# Designing a minibinder for an Alistipes NUMOD4 protein

The target is a NUMOD4 domain-containing protein from Alistipes.

Target sequence: MKEHNTTEQWKDIQGYEGLYQVSNMGKIRSLRSGIRLINPNNRTHVCLYDQWGKPSYRKVCRIVAETFLPRKRKCNYIYHINQIPCDNRAENLRWATLRECHRTDRERYRRSVRQLKDKSVLRDYVIAVPALRGVRTRVQSQSARMFRNIATAASDTGIPEASIYLCCAGKKPTAGGYKWYPIRKIPREVKVHLSDQIRTWLHDIEFSRLEEINRIRRKNSRWAL

Starting binder: MTPEERREYLIFGIIREIQYKREEAEREGQPGIELDAEDVRDLVPPEVDEDEADDLLEEAFRRAPSITFREAFDRYIDLLLRM

A model of the two together, with the target as the first chain:
């Protein structure tokens, strides 16, 4: 009767010698008060306390990879072969290049996130700037406004889409008492005049994208469990 | 946009993400959460050379601790506004 070499191996975690150990099966155990497993929920991070009681939230996959896997030159990234982020068995981990990580079909959720941020979020946004000489009513004396796209602007203002489009194309000076610009093609003089307002709009747009990207990434991590 | 400005735009895009995650983790009771390049490697455009990508990520992680999320995000918006 000969057992194959699938035996769980335990090694000290660098910087936590005598305090914590990691196995080739992705488990972490504390030695501080007897031997106790401390990674029971397949989480991506574990809290380790140094000899002075200072906590550190460490990545399990990195602990396993640095402890058990030889590292090739230029292989700075950790790749889960089965694409399950909490499956941190050494046999499921590989040191990889950035290019190798980008080529996998099993990273479709990561491609989704890249596509969201690779496309210009600003492509369709338009701004309306009151035409000072053309303002005839109190409604038209309002501040500069931003719209997600021309269709939304037309719906909200009652101004024809074609008129707004021609203004954005530089073929018409105003529509409905406003000068209209794509947010990406605002003239320099208008940018200087409205710099705080445009900054506020860009902040709102980009922060919403940042939150959406992170919501997708959190969902991917939980779903993979 | 100059090559130097494009490089800074990419770096601050990464730093804002690092610091967003760190500050969120702190609010959720996990201060000092470890992040590294694989958490944010998808922020680097795939056409960027691997050595340049590693340099961008290394610089972003080196600079991030001294920069709050708000500072990084504001700088990112300044660079975007110049485009």
């Amino acid at each position: 009767m000969k057992e194959h070499n699938t035996t769980e191996q335990w090694k000290d975690i660098q910087g936590y010698e005598g305090l914590y150990q990691v196995s080739n099966m992705g488990k972490i155990r504390s030695l501080r008060s007897g031997i106790r497993l401390i990674n029971p929920n397949n989480r991506t991070h574990v809290c380790l306390y140094d000899q002075w009681g200072k906590p550190s939230y460490r990545k399990v996959c990195r602990i396993v990879a640095e402890t058990f896997l030889p590292r090739k030159r230029k292989c700075n990234y950790i790749y889960h072969i089965n694409q399950i982020p909490c499956d941190n068995r050494a046999e499921n981990l590989r040191w990889a290049t950035l290019r190798e990580c980008h080529r996998t079909d099993r990273e479709r959720y990561r491609r989704s996130v890249r596509q969201l941020k690779d496309k210009s979020v600003l492509r369709d946004y338009v701004i309306a700037v009151p035409a000072l000489r053309g303002v005839r009513t109190r409604v038209q004396s309002q501040s500069a406004r931003m719209f997600r796209n021309i269709a939304t602007a037309a719906s909200d203002t009652g101004i024809p889409e074609a008129s707004i489009y021609l203004c954005c194309a530089g073929k018409k000076p105003t529509a409905g008492g406003y000068k209209w610009y794509p947010i990406r093609k605002i003239p320099r003089e208008v940018k200087v005049h409205l710099s705080d307002q445009i900054r506020t709009w860009l902040h709102d747009i980009e922060f919403s994208r940042l939150e959406e990207i992170n919501r997708i990434r959190r969902k991917n991590s939980r779903w993979a469990l | 946009m100059t090559p130097e400005e494009r490089r800074e735009y990419l770096i601050f895009g990464i730093i804002r993400e690092i610091q967003y995650k760190r500050e969120e983790a702190e609010r959720e009771g996990q201060p000092g959460i470890e992040l590294d390049a694989e958490d944010v490697r998808d922020l680097v455009p795939p056409e960027v050379d691997e050595d340049e990508a590693d340099d961008l990520l290394e610089e972003a992680f080196r600079r991030a601790p001294s920069i709050t999320f708000r500072e990084a995000f504001d700088r990112y918006i300044d660079l975007l506004l110049r485009m």

Every structure and effect here is predicted, with no binding measurements involved.

## Q30F+E50Q

How does Q30F+E50Q compare with the starting binder, our first baseline?

Computed binding is about the same, so the baseline stays. Phe30 lies against target Tyr57, as glutamine did. In helix 3, Gln50 keeps the hydrogen bond to target Thr97 but, being neutral, loses the salt bridge to Arg99.

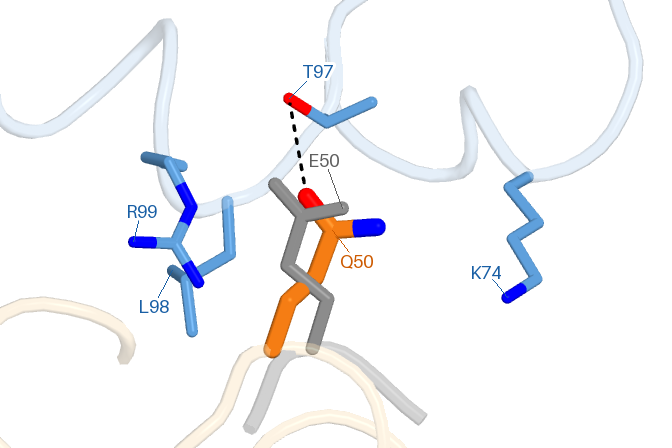
E50Q near target Thr97 and Arg99, with the old side chain gray, the new one orange and target residues blue. Each close-up shows one of several predicted models, with close polar atoms joined by dashes; the text goes by what most predictions agree on, which may be fewer bonds.

## D36Y+L43Y+D54W

What does D36Y+L43Y+D54W do?

Predicted binding hardly moves, and the baseline stands. Loop residue 36 trades salt bridges with target Lys59 and Arg62 for close contact with them. Trp54 meets target Asn76 instead of hydrogen-bonding to Tyr77, while Tyr43 remains peripheral. Aromatic contact may offset the lost polar bonds.

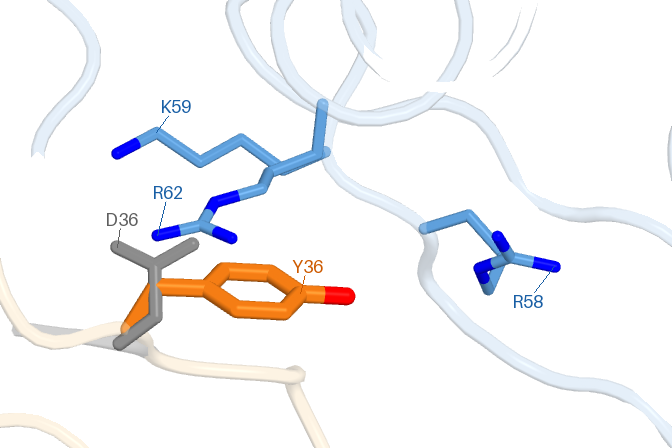
D36Y beside target Arg58, Lys59 and Arg62.

## Y20W+P46T

How does Y20W+P46T fare?

It is predicted to bind more weakly and is dropped. In helix 1, Trp20 retains tyrosine's contacts with target Leu210 and Asn214 and adds Phe207, but binder Glu17 loses its hydrogen bond to Asn214. Thr46 only grazes the target. The larger ring may disturb its neighbors.

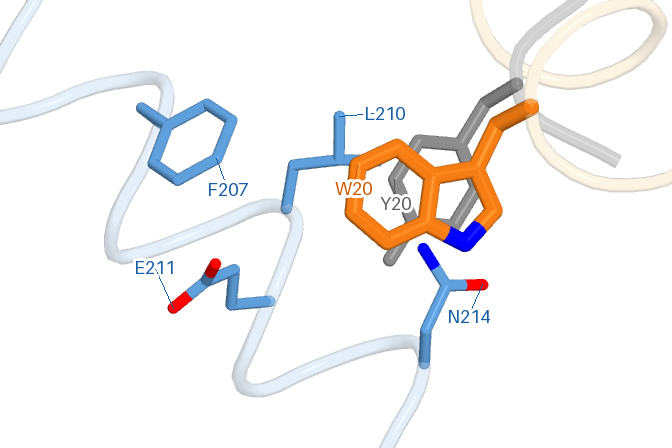
Y20W among target Phe207, Leu210, Glu211 and Asn214.

## L57I+D74A+I77S

What follows from L57I+D74A+I77S?

Computed binding goes down sharply, leaving the baseline in place. The variant cannot be positioned reliably. In the baseline, Ile77 of helix 4 nestles against target Arg199, Leu202, His203 and Glu206, Leu57 touches target Tyr77, and Asp74 contributes little contact. Small, polar serine probably covers Ile77's patch poorly.

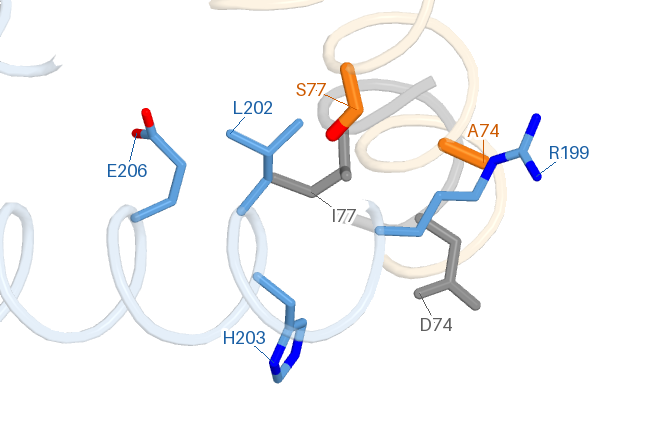
I77S and D74A near target Arg199, Leu202, His203 and Glu206.

## K21L+F73L

What is the effect of K21L+F73L?

This variant is predicted to bind more weakly and is set aside, its placement uncertain. Leucine cannot make Lys21's hydrogen bond to target Asn214, and offers less surface than Phe73 against target His203, Glu206 and Phe207. Either loss could matter.

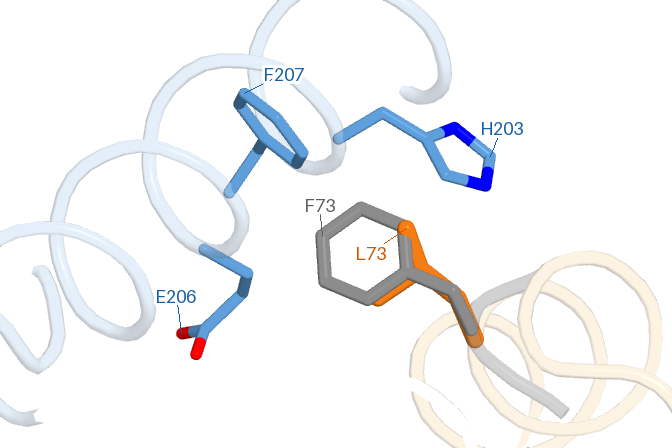
F73L beside target His203, Glu206 and Phe207.

## Y20H+D78S

Does Y20H+D78S change binding?

Computed binding goes down, so the baseline holds. No dependable complex emerges. Histidine is smaller and more polar than the tyrosine resting on target Leu210, and serine lacks the charge for Asp78's salt bridge with target Arg199.

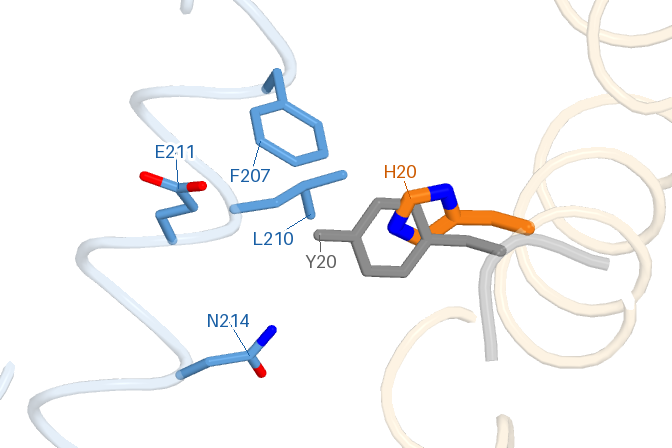
Y20H near target Phe207, Leu210 and Asn214.

## A37Y+I77R

What happens with A37Y+I77R?

The pair is predicted to bind more weakly and is discarded. Its binding geometry is unresolved. Tyrosine might crowd target Tyr77, which Ala37 touched, while arginine would replace a hydrophobic contact with positive charge near target Arg199.

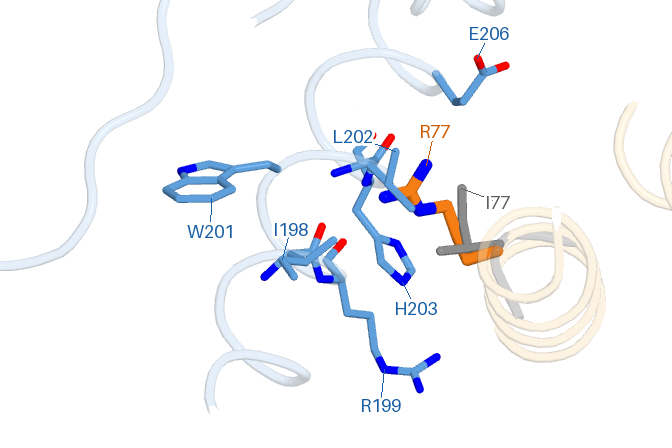
I77R, laid onto the baseline's pose, near target Arg199, Leu202 and Glu206.

## R41Q+L43Q+D51Q

Where does R41Q+L43Q+D51Q leave the design?

Computed binding is essentially level, and the baseline remains. In helix 2, Gln41 gives up contact with target Leu98 and Cys101, sheds a positive charge near Arg110 and hydrogen-bonds to His102. Gln51 loses the salt bridge to target Lys74, and Gln43 stays marginal. Gains and losses may cancel.

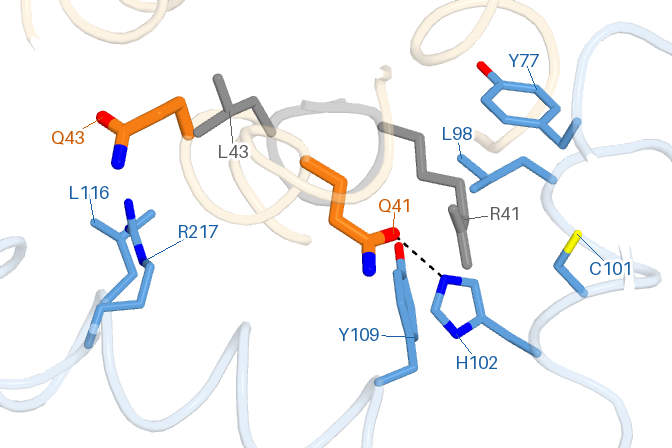
R41Q and L43Q with target Leu98, His102 and Arg217.

## Y20D+E34Q+Y76D

How does Y20D+E34Q+Y76D compare?

It is predicted to bind much more weakly and is dropped, with no trustworthy arrangement to inspect. Asp20 puts charge where a ring met target Leu210. Gln34 cannot keep the salt bridge to target Arg58. Asp76 replaces a hydrogen-bond donor to target Glu206 with a potentially repelling charge.

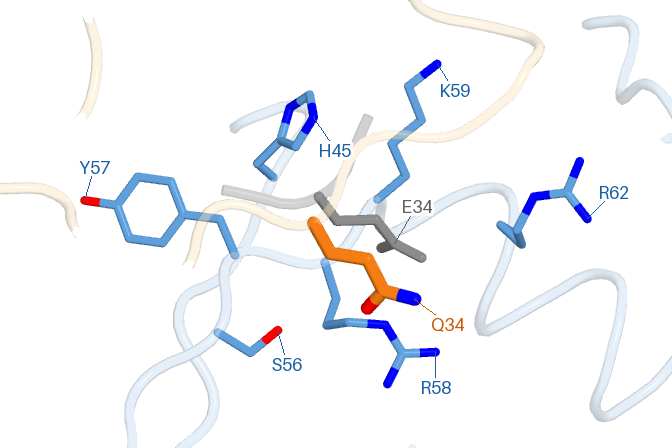
E34Q beside target Tyr57, Arg58 and Lys59.

## Y20Q+E24Y+R41Q

What comes of Y20Q+E24Y+R41Q?

Computed binding goes down, and the baseline is retained. The new contacts are uncertain, but the mutations remove Tyr20's ring from target Leu210 and Glu24's charge from target Arg218. Since R41Q was tolerated in another combination, those losses seem likelier causes.

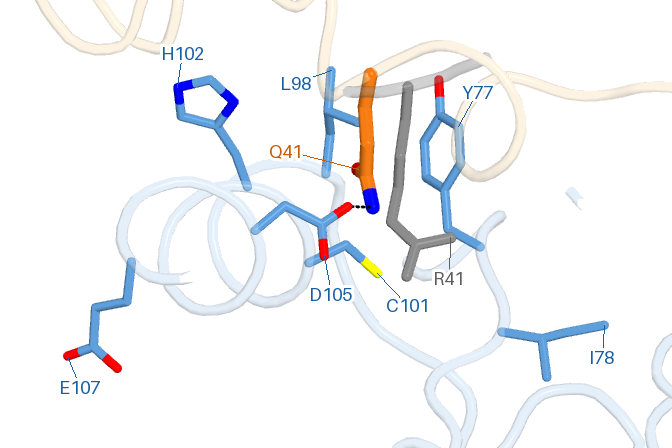
R41Q near target Leu98, Cys101 and His102.

## E34D+L80A

What does E34D+L80A do to binding?

Computed binding goes down steeply, so neither mutation is kept. The complex is poorly defined. Aspartate preserves Glu34's charge but may be too short to reach target Arg58 from a loop held against Tyr57. Alanine removes most of the side chain that met target Leu122 and Glu206.

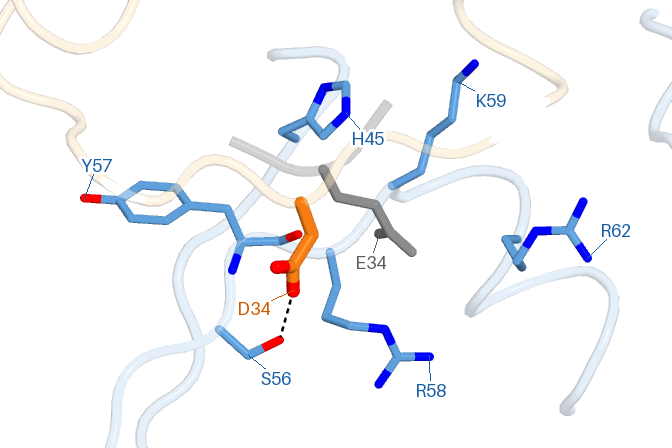
E34D beside target Tyr57, Arg58 and Lys59.

## R41Q+L81F

How does R41Q+L81F perform?

It is predicted to bind more tightly and becomes the baseline. Gln41 touches target Leu98 and His102 without arginine's like charge near Arg110. In helix 4, Phe81 keeps leucine's contacts with target Ile198 and Leu202 and spreads onto Lys191, Ser195 and Arg199. Broader coverage plausibly helps, although neither mutation is tested alone.

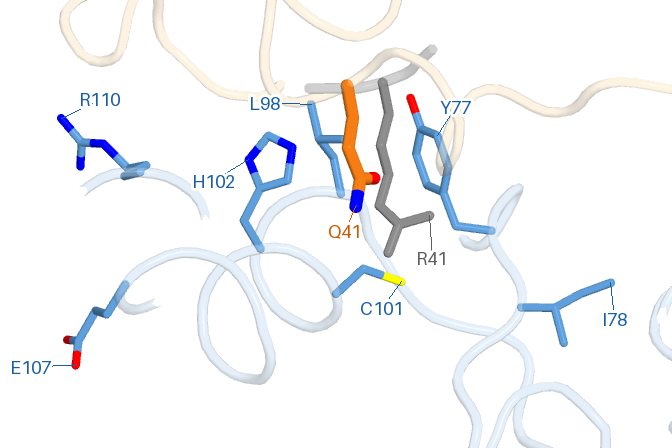
R41Q among target Leu98, His102 and Arg110.

## E17F+A37H

What results from E17F+A37H?

Computed binding goes up, and both mutations join the baseline. Glu17 touched target Leu210, hydrogen-bonded to Asn214 and formed a salt bridge with Arg217; phenylalanine lies against these same residues. His37 extends alanine's contact with target Tyr77 to Asn76. Binder Glu28 also gains a salt bridge to target Arg218, so the benefit could have several sources.

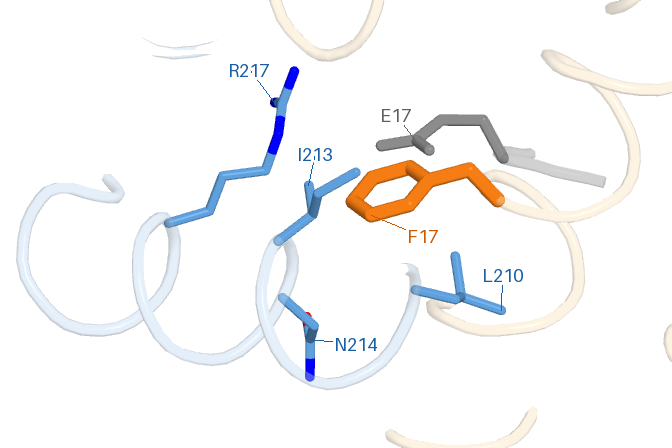
E17F against target Leu210, Asn214 and Arg217.

## F17M+Y20F+M83L

How does F17M+Y20F+M83L measure up?

It is predicted to bind far more weakly, and the baseline stays. Met17 retains only target Leu210. Phe20, lacking tyrosine's hydroxyl, still meets target Phe207 and Leu210 but exchanges Asn214 for Glu211. Terminal Leu83 settles against target Lys191 and Ile198, where methionine made little contact. The binder shifts, losing Pro31's backbone bond to target Tyr57.

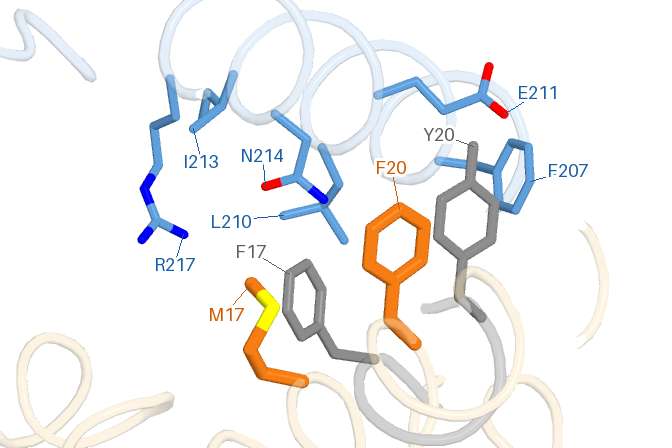
Y20F and F17M near target Phe207, Leu210 and Glu211.

## F17M+Y20F+E28H

What about F17M+Y20F+E28H?

Computed binding goes down by a wide margin, so this variant is dropped. Met17 and Phe20 sit as in the previous trial, while His28 forfeits the salt bridge to target Arg218. Again binder Arg16 approaches the like-charged target Arg209 and Pro31's backbone bond disappears, casting suspicion on the shared mutations.

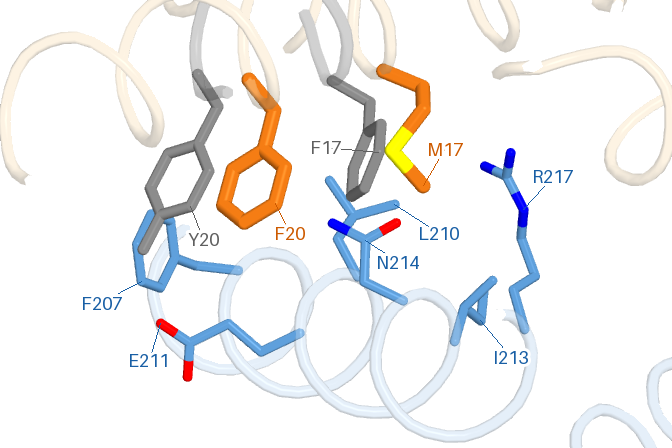
Y20F and F17M near target Leu210, Glu211 and Asn214.

## F17M+E28H+M83L

What is the outcome of F17M+E28H+M83L?

This combination is predicted to bind more tightly and becomes the baseline. Met17 again touches only target Leu210, His28 rests on Arg218 without the salt bridge, and Leu83 meets Lys191 and Ile198. Binder Tyr20 now hydrogen-bonds to target Glu211 and the backbone of Leu210 and Glu211. Each of these mutations appeared alongside Y20F in a losing variant, suggesting that removing the hydroxyl caused those drops.

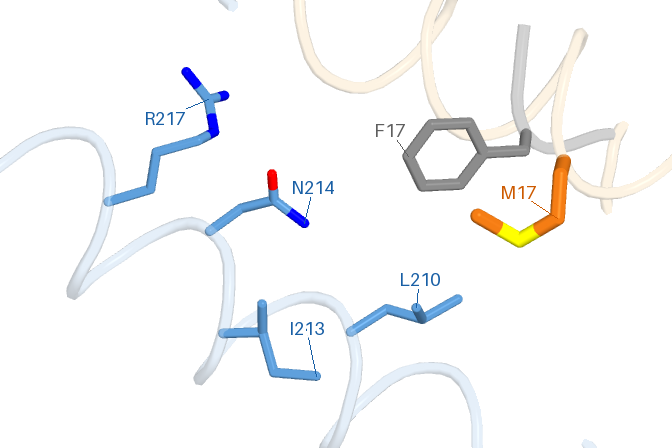
F17M beside target Leu210, Ile213, Asn214 and Arg217.

## The resulting design

The best design carries E17M+E28H+A37H+R41Q+L81F+M83L relative to the start. It is predicted to bind much more tightly, with a confidently modelled interface.

Final binder: MTPEERREYLIFGIIRMIQYKREEAERHGQPGIELDHEDVQDLVPPEVDEDEADDLLEEAFRRAPSITFREAFDRYIDLLFRL

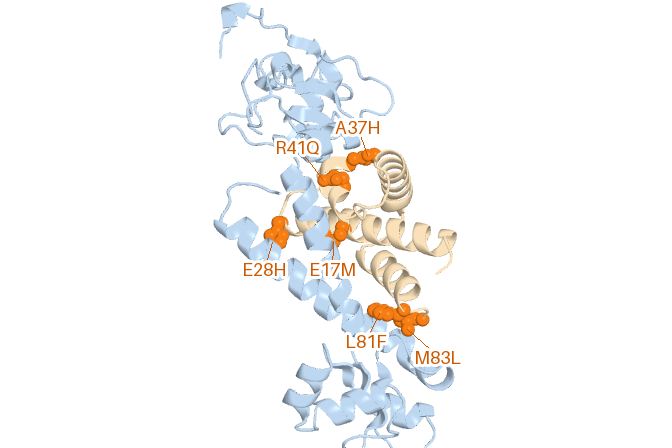
The final complex, with the target pale blue, the binder pale orange and side chains changed from the start as orange spheres.

## What this target wants

The predictions favor tyrosine at binder position 20, with its ring against target Phe207 and Leu210 and its hydroxyl available to Glu211. Every variant replacing it loses ground, even with phenylalanine. Nearby position 17 accommodates hydrophobic methionine or phenylalanine.

They also favor substantial hydrophobic side chains along helix 4 and the tail: Phe69, Phe73, Ile77, Phe81 and Leu83 cover the target helix bearing Ile198, Leu202 and Phe207.

Acidic residues suit the basic patches, notably binder Glu34 at target Arg58, Glu24 at Arg218 and Asp78 at Arg199, with the loop around Glu34 bonded to the target strand at Tyr57. Neutral Gln41 and aromatic His37 fit near target Leu98 and Tyr77. Not every salt bridge is needed, as variants at binder positions 36, 50 and 51 show.

The predictions argue against shrinking binder residues 73 or 80, making 77 polar or charged, and shortening or neutralizing Glu34. Because these mutations come in combinations, each individual preference remains an inference.